The site on this YdhG-like domain-containing protein from Sphingobacteriaceae posed a mixed chemical problem: an antibody Fv had to cover aromatic and methionine side chains while accommodating histidines and charges of both signs.

Target sequence: MKTDFIEIFQTIRAVLQPYATLGFSNRINSETTYDLWSDKNVVIDGEKRNELYFAAVMIHKGHVGFYYMPVYAEPEMKRIFDPSLLKLLKGKSCFHIKKLDDALLGHIENALAEGYRLYKEKAWV

Starting Fv: VH: QVQLQESGPGLVKPSETLSLTCTVSGFDGDDDEYHWVRQAPGKGLEWLGVIIPFGATFYNTPFTSRLTISVDTSKNQFSLKLSSVTAADTAVYYCARGDTDNTIHWGQGTLVTVSS VL: EIVLTQSPDFQSVTPKEKVTITCRASQSVGRSLHWYQQKPDQSPKLLIKHASELLSGIPSRFSGSGSGTDFTLTINSLEAEDAATYYCQQDVRNPFTFGQGTKLEIK

Co-folded model of the target and the binder:
Amino acid sequence: MKTDFIEIFQTIRAVLQPYATLGFSNRINSETTYDLWSDKNVVIDGEKRNELYFAAVMIHKGHVGFYYMPVYAEPEMKRIFDPSLLKLLKGKSCFHIKKLDDALLGHIENALAEGYRLYKEKAWV
Amino acid sequence: QVQLQESGPGLVKPSETLSLTCTVSGFDGDDDEYHWVRQAPGKGLEWLGVIIPFGATFYNTPFTSRLTISVDTSKNQFSLKLSSVTAADTAVYYCARGDTDNTIHWGQGTLVTVSS
Amino acid sequence: EIVLTQSPDFQSVTPKEKVTITCRASQSVGRSLHWYQQKPDQSPKLLIKHASELLSGIPSRFSGSGSGTDFTLTINSLEAEDAATYYCQQDVRNPFTFGQGTKLEIK
């Protein structure tokens, strides 16, 4: 069970980093923030754009934020989340992580894999 | 306690750019959603767009070519720019903030008139 | 785009009576349907979120029900101060949309 926010951040960043080799680029890589973006031209809800973020992790004062764009873009993806991850969702796209065990990390890894599959299927990456 | 205040010119000439700023107390630009909504006189509410964490924006379809929403976290502000305005853009403009509990907080609104 | 259709558009009502306003969505919004009250020259005021969750400070005579595509706002004993325009709103998908509004007046 990890409860130190730096340790939680570094652990989640480590599971994000391999995605930088799968068509995403990294714009921020600091001690407190790591993000992944697609630079591909895409259409979402009829709106053309030349970029779309995928996921990010950031240290905040009271939690580590795991930002996950697939659930914002396709709210029906909530059905794939284990309840232990889903209950941490604040607003529409950010999971607030205060403690991290192996089970929760596995759920985050699964969410990333499913989100990547969605992005590939829709040609967003 | 969240408070939102719209500011900007109340009169804009046709073909020019409408520019408004919303100042937010208790601003947390990392987790919050910031919306613009308008209401033409005697008409219903029309959602214009939103800016969400990491600066991603989503605009209502009629406005995608004319609308820009941006945030400045150093000033606790987010803004609206609507280009090429006509009389049809005359409305009360509201800023709004969706918090982490999905509760929406509204500003008091500002009338913008598009007239020669 | 999800179209929200309210009924009725307008209703003249007697104080203390029960008022029912309906909202129908063109596709399912789950429970992501919210109700607002707007009085003249005021900003919209959120009454009910997530179909049935009454916000703090809102009188208990207001209630909401429904899920999916069919939703109802009920004012169980109308008071004069409830004369206003009422809007339903969905936020399940962009663009967020509002119903066309229901104006209530006191008879």
């Amino acid at each position: 069970m990890k409860t130190d926010f730096i340790e939680i951040f570094q652990t989640i960043r480590a599971v994000l980093q391999p995605y930088a080799t799968l068509g995403f680029s990294n714009r921020i890589n600091s001690e407190t923030t790591y993000d992944l973006w697609s630079d591909k031209n895409v259409v979402i809800d009829g709106e053309k754009r030349n970029e779309l973020y995928f996921a990010a992790v950031m240290i905040h004062k009271g939690h580590v934020g795991f930002y996950y764009m697939p659930v914002y873009a396709e709210p029906e993806m909530k059905r794939i989340f284990d309840p232990s991850l889903l209950k941490l969702l604040k607003g529409k796209s950010c999971f607030h992580i205060k403690k991290l065990d192996d089970a929760l990390l596995g759920h985050i890894e699964n969410a990333l894999a499913e989100g990547y599959r969605l992005y590939k299927e829709k040609a967003w990456v | 306690q969240v408070q939102l205040q719209e500011s900007g010119p109340g009169l804009v000439k046709p073909s020019e750019t409408l520019s408004l700023t919303c100042t937010v107390s208790g601003f947390d630009g990392d987790d919050d959603e910031y919306h613009w909504v308008r209401q033409a006189p005697g008409k219903g509410l029309e959602w214009l767009g939103v800016i969400i964490p990491f600066g991603a924006t989503f605009y209502n379809t009629p406005f995608t070519s004319r609308l820009t929403i941006s945030v400045d976290t150093s000033k606790n502000q987010f803004s609206l720019k609507l280009s090429s305005v006509t009389a049809a853009d005359t409305a009360v403009y509201y800023c709004a903030r969706g918090d982490t509990d999905n509760t929406i907080h509204w500003g008091q609104g500002t009338l913008v008139t598009v007239s020669s | 785009e999800i179209v929200l259709t309210q009924s009725p558009d307008f209703q003249s009502v007697t104080p203390k009576e029960k008022v029912t306003i309906t909202c129908r969505a063109s596709q399912s919004v789950g429970r992501s349907l919210h109700w607002y009250q707007q009085k003249p020259d005021q900003s919209p005021k959120l009454l009910i979120k997530h179909a049935s969750e009454l916000l703090s400070g809102i009188p208990s005579r207001f209630s909401g029900s429904g899920s999916g595509t069919d939703f109802t706002l009920t004012i169980n004993s109308l008071e004069a101060e409830d004369a206003a325009t009422y809007y339903c709103q969905q936020d399940v998908r962009n663009p967020f949309t509002f119903g066309q509004g229901t104006k209530l007046e006191i008879k």

All structures and outcomes here were computed, not measured. Binder residues carry VH or VL, unprefixed residues belong to the target, and numbering is sequential along each chain. Each variant was built from and compared with the reference, the best design up to that point.

## Variant 1

VH D31E lengthened a side chain hydrogen-bonded to Y67 and H96, while VH N102D placed a charge beside G91. With both in place, predicted binding was about the same, and the start remained the reference. VH E31 bonded to H60, H63 and H96, and VH D102 formed a salt bridge with K92, which lost its contact with VH E33. Gains and losses may have cancelled.

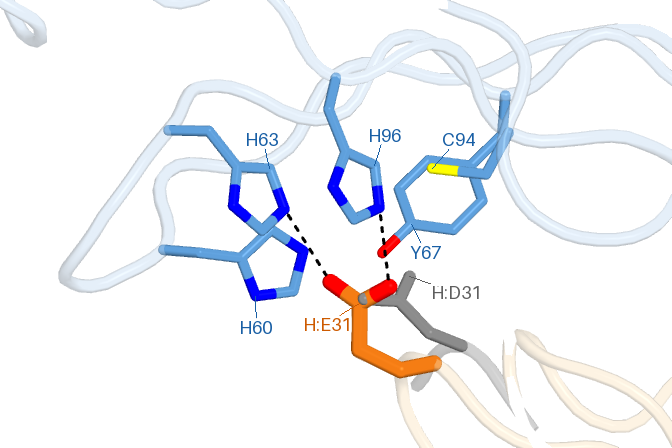
VH D31E near H60, H63, Y67 and H96, with the old side chain gray, the new one orange and target residues blue. In every panel, a dashed line is a polar contact in that particular model; the discussion ignores those that don't recur across predictions.

## Variant 2

VH D30V altered a residue that lay against H60 and hydrogen-bonded to Y67; VH T57Y altered one bonded to R49. The variant likely ranked alongside the reference and was not kept. Both bonds persisted, presumably because they involved the backbone and could tolerate different side chains.

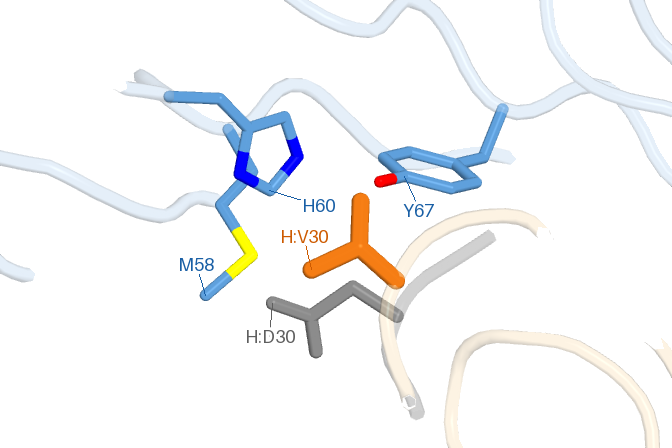
VH D30V beside M58, H60 and Y67.

## Variant 3

VH P53T replaced a proline resting on Y67, and VH F58N removed a ring contacting R49, M69 and Y72. Following these replacements, the Fv was predicted to bind far less tightly and was discarded. No reliable pose emerged. Lost loop rigidity, lost aromatic packing or both could have been responsible.

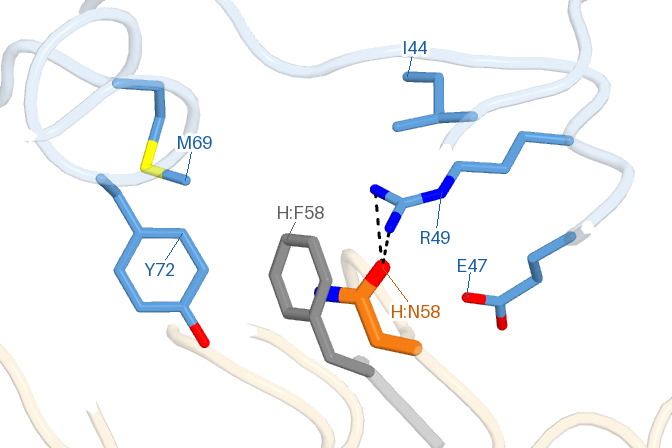
VH F58N with R49, M69 and Y72.

## Variant 4

VH I52E put a charge where isoleucine met M69 and Y72, and VH N102Q extended the amide beside G91. With both present, modelled binding was weaker, so the reference stood. The pose shifted, leaving each new side chain only glancing contacts. A carboxylate probably suited the nonpolar patch poorly, although its effect was not isolated.

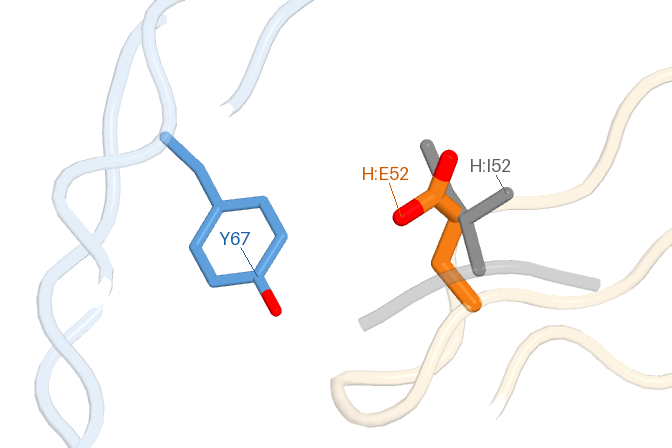
VH I52E near Y67, with the old binder laid onto the new pose.

## Variant 5

VH D31E alone replaced the aspartate bonded to Y67 and H96. This variant ranked above the reference in predicted binding and took its place. The glutamate bonded to H60, H63 and H96, suggesting that one extra methylene brought the carboxylate within reach of all three histidines. By comparison, VH N102D had probably offset this benefit in variant 1.

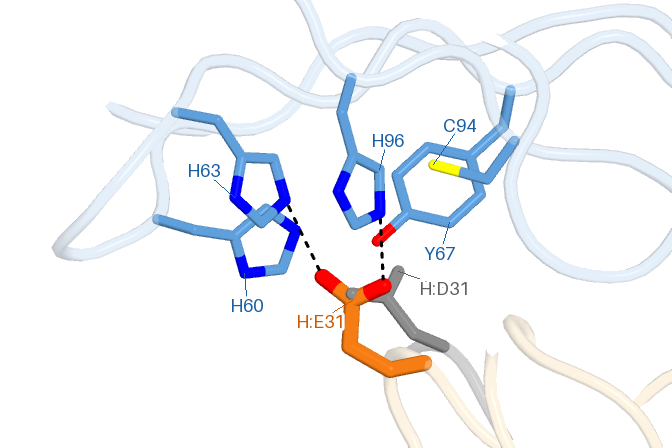
VH D31E among H60, H63, Y67 and H96.

## Variant 6

VH T100V changed a residue that contacted K90 and shared a backbone hydrogen bond with G91; VL V92Y enlarged one that grazed P75. Following these replacements, tighter binding was expected, and both were carried forward. VH V100 kept only the backbone bond, while VL Y92 lay against P75 and hydrogen-bonded to E76. Those added contacts offered a plausible explanation, but neither replacement was tested alone.

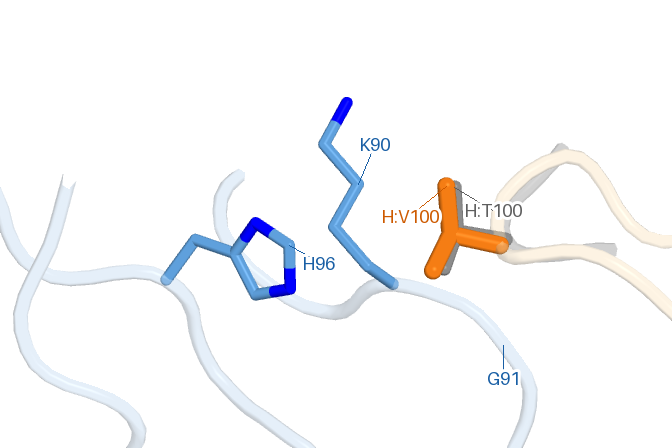
VH T100V beside K90, G91 and H96.

## Variant 7

VH E31D shortened the histidines' partner, and VL Y92R replaced the tyrosine at P75 and E76. With these in place, computed binding was weaker, and neither was kept. VL R92 retained P75 and formed a salt bridge with E76, but VH D31 only brushed the histidines, and VH F54 lost some packing. The new ion pair apparently could not compensate.

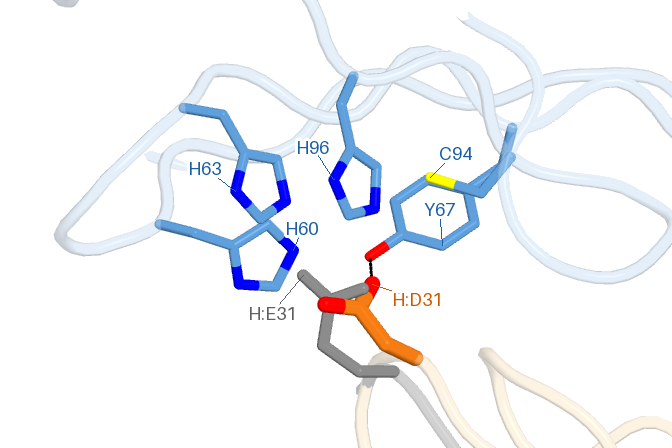
VH E31D near H60, H63 and H96.

## Variant 8

VH E31R reversed the charge facing the histidines, while VL Y92W removed the hydroxyl available to E76. The variant likely ranked below the reference and was set aside. The arginine still touched H60, and the tryptophan covered P75 and E76, but both positions lost their hydrogen bonds. Packing alone seemed a poor substitute.

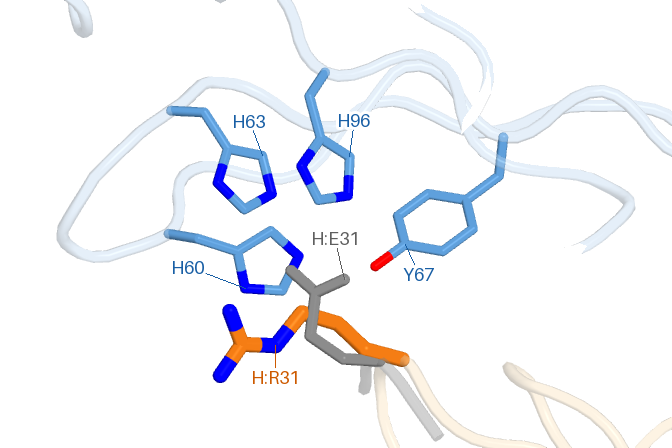
VH E31R with H60, H63, Y67 and H96.

## Variant 9

VH F54L removed a ring whose broad contacts included the target's Y53, A56, M58 and Y67. VL R93Y replaced an arginine that paired with E74 and touched P75. Following these changes, the Fv was predicted to bind less tightly, and the reference stood. VH L54 retained only Y53 and Y67, and VL Y93 only P75. Reduced packing and the missing salt bridge could each have contributed.

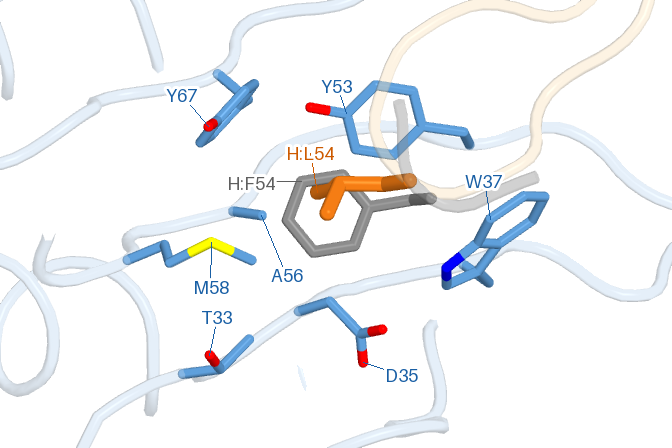
VH F54L amid the target's Y53, A56, M58 and Y67.

## Variant 10

VH A56V enlarged a residue that scarcely reached W37, and VH V100T restored threonine at the backbone bond to G91. With both in place, predicted binding was stronger, making this the reference. VH V56 nestled against W37 and Y53, while VH T100 regained K90. Fuller packing at either position might have explained the gain.

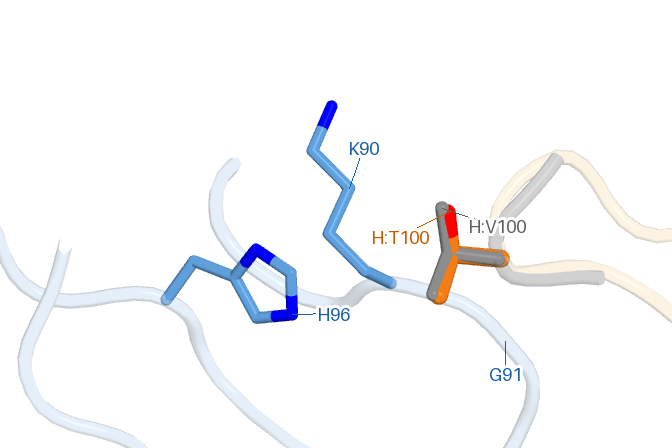
VH V100T beside K90, G91 and H96.

## Variant 11

VH I52L moved a branch in the side chain contacting Y72. The variant likely ranked level with the reference and was not adopted. Leucine kept that contact, suggesting that either aliphatic shape fitted.

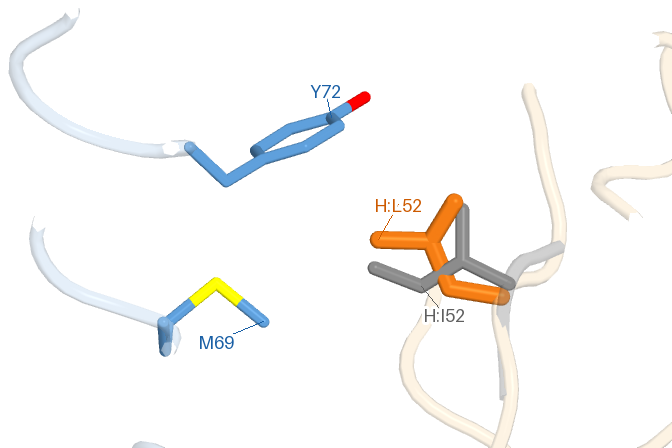
VH I52L near M69 and Y72.

## Variant 12

VH T100P introduced proline where threonine touched K90 and bonded to G91. Following this replacement, the Fv was expected to bind about as tightly, so threonine stayed. The backbone bond survived, implying that the binder supplied its carbonyl, since proline lacks an amide hydrogen. A new salt bridge from VH D101 to K90 may have balanced the contacts lost here and elsewhere.

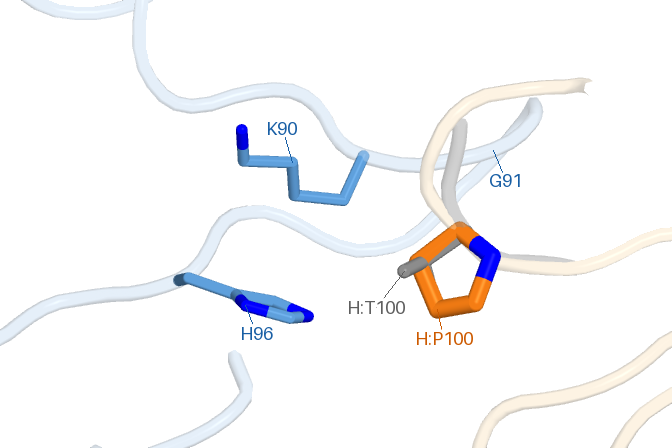
VH T100P with K90, G91 and H96.

## Variant 13

VH E33D shortened a residue only lightly touching Y72 and K92, and VH T100V again changed the neighbour of K90 and G91. With both present, modelled binding was about the same, and neither was retained. VH D33 remained peripheral, while VH V100 lost K90 but held the backbone bond. Packing against K90 therefore seemed dispensable.

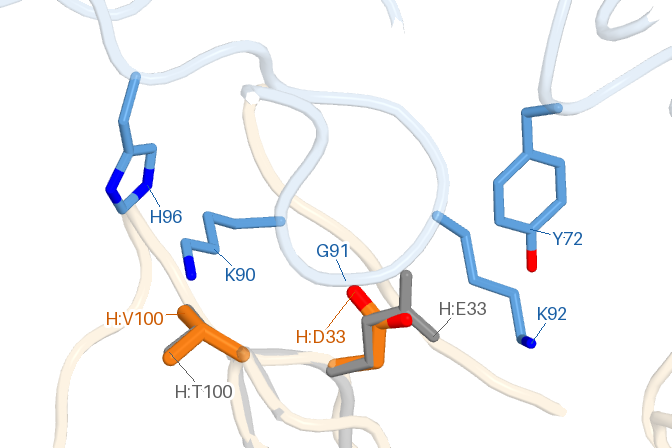
VH T100V and VH E33D near Y72, K90, G91 and K92.

## Variant 14

VH E33W replaced the glutamate skirting Y72 and K92, and VH I52W replaced the isoleucine against Y72. The variant ranked far below the reference in predicted binding and was rejected. VH W33 met K92, and VH W52 met Y53, M69 and S93 instead of Y72. These contacts did not explain so large a loss, though two indoles may have crowded the interface.

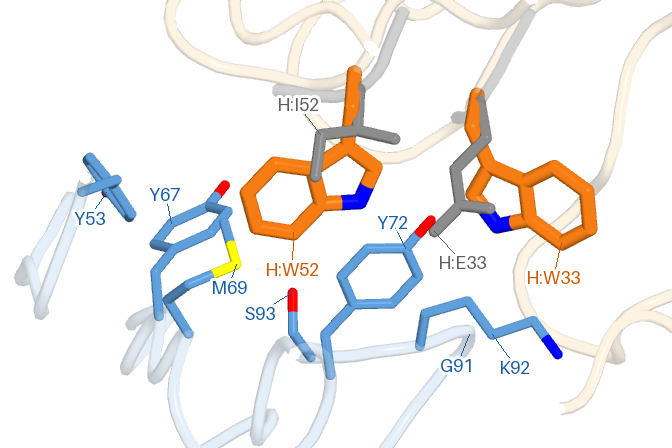
VH I52W and VH E33W among Y53, M69, Y72, K92 and S93.

## The resulting design

Variant 10 was the best overall, with predicted binding far better than the start. It carried VH D31E, VH A56V and VL V92Y.

Final Fv: VH: QVQLQESGPGLVKPSETLSLTCTVSGFDGDEDEYHWVRQAPGKGLEWLGVIIPFGVTFYNTPFTSRLTISVDTSKNQFSLKLSSVTAADTAVYYCARGDTDNTIHWGQGTLVTVSS VL: EIVLTQSPDFQSVTPKEKVTITCRASQSVGRSLHWYQQKPDQSPKLLIKHASELLSGIPSRFSGSGSGTDFTLTINSLEAEDAATYYCQQDYRNPFTFGQGTKLEIK

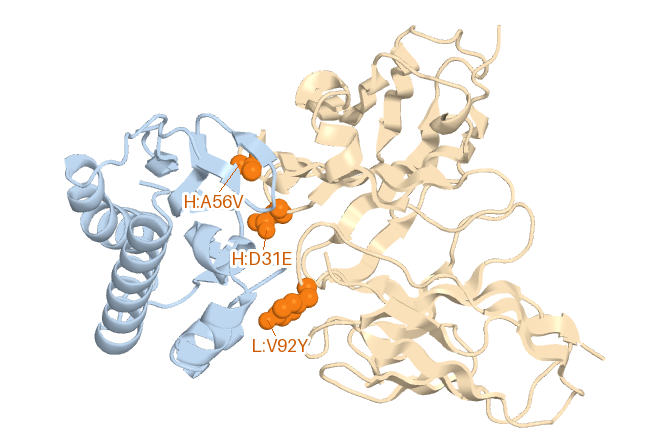
The final complex, with the target pale blue, the binder pale orange and side chains differing from the start as orange spheres.

The predictions favored a nonpolar VH surface against the target's aromatic and methionine side chains: isoleucine or leucine at VH 52, together with VH P53, VH F54, VH V56 and VH F58. Among polar contacts, the clearest preference was for glutamate at VH 31, reaching H60, H63 and H96. The best model also paired VL Y92 with P75 and E76, VL R93 with E74, and VL D91 with K92, although their separate contributions were not established. VH 100 kept its backbone bond to G91 as threonine, valine or proline.

Judging from paired replacements, the predictions argued against shortening or reversing the charge of VH E31, putting an acid or a bulky ring at VH 52, and removing the rings at VH 54 or VH 58. An added salt bridge or a larger side chain was no assurance of tighter predicted binding.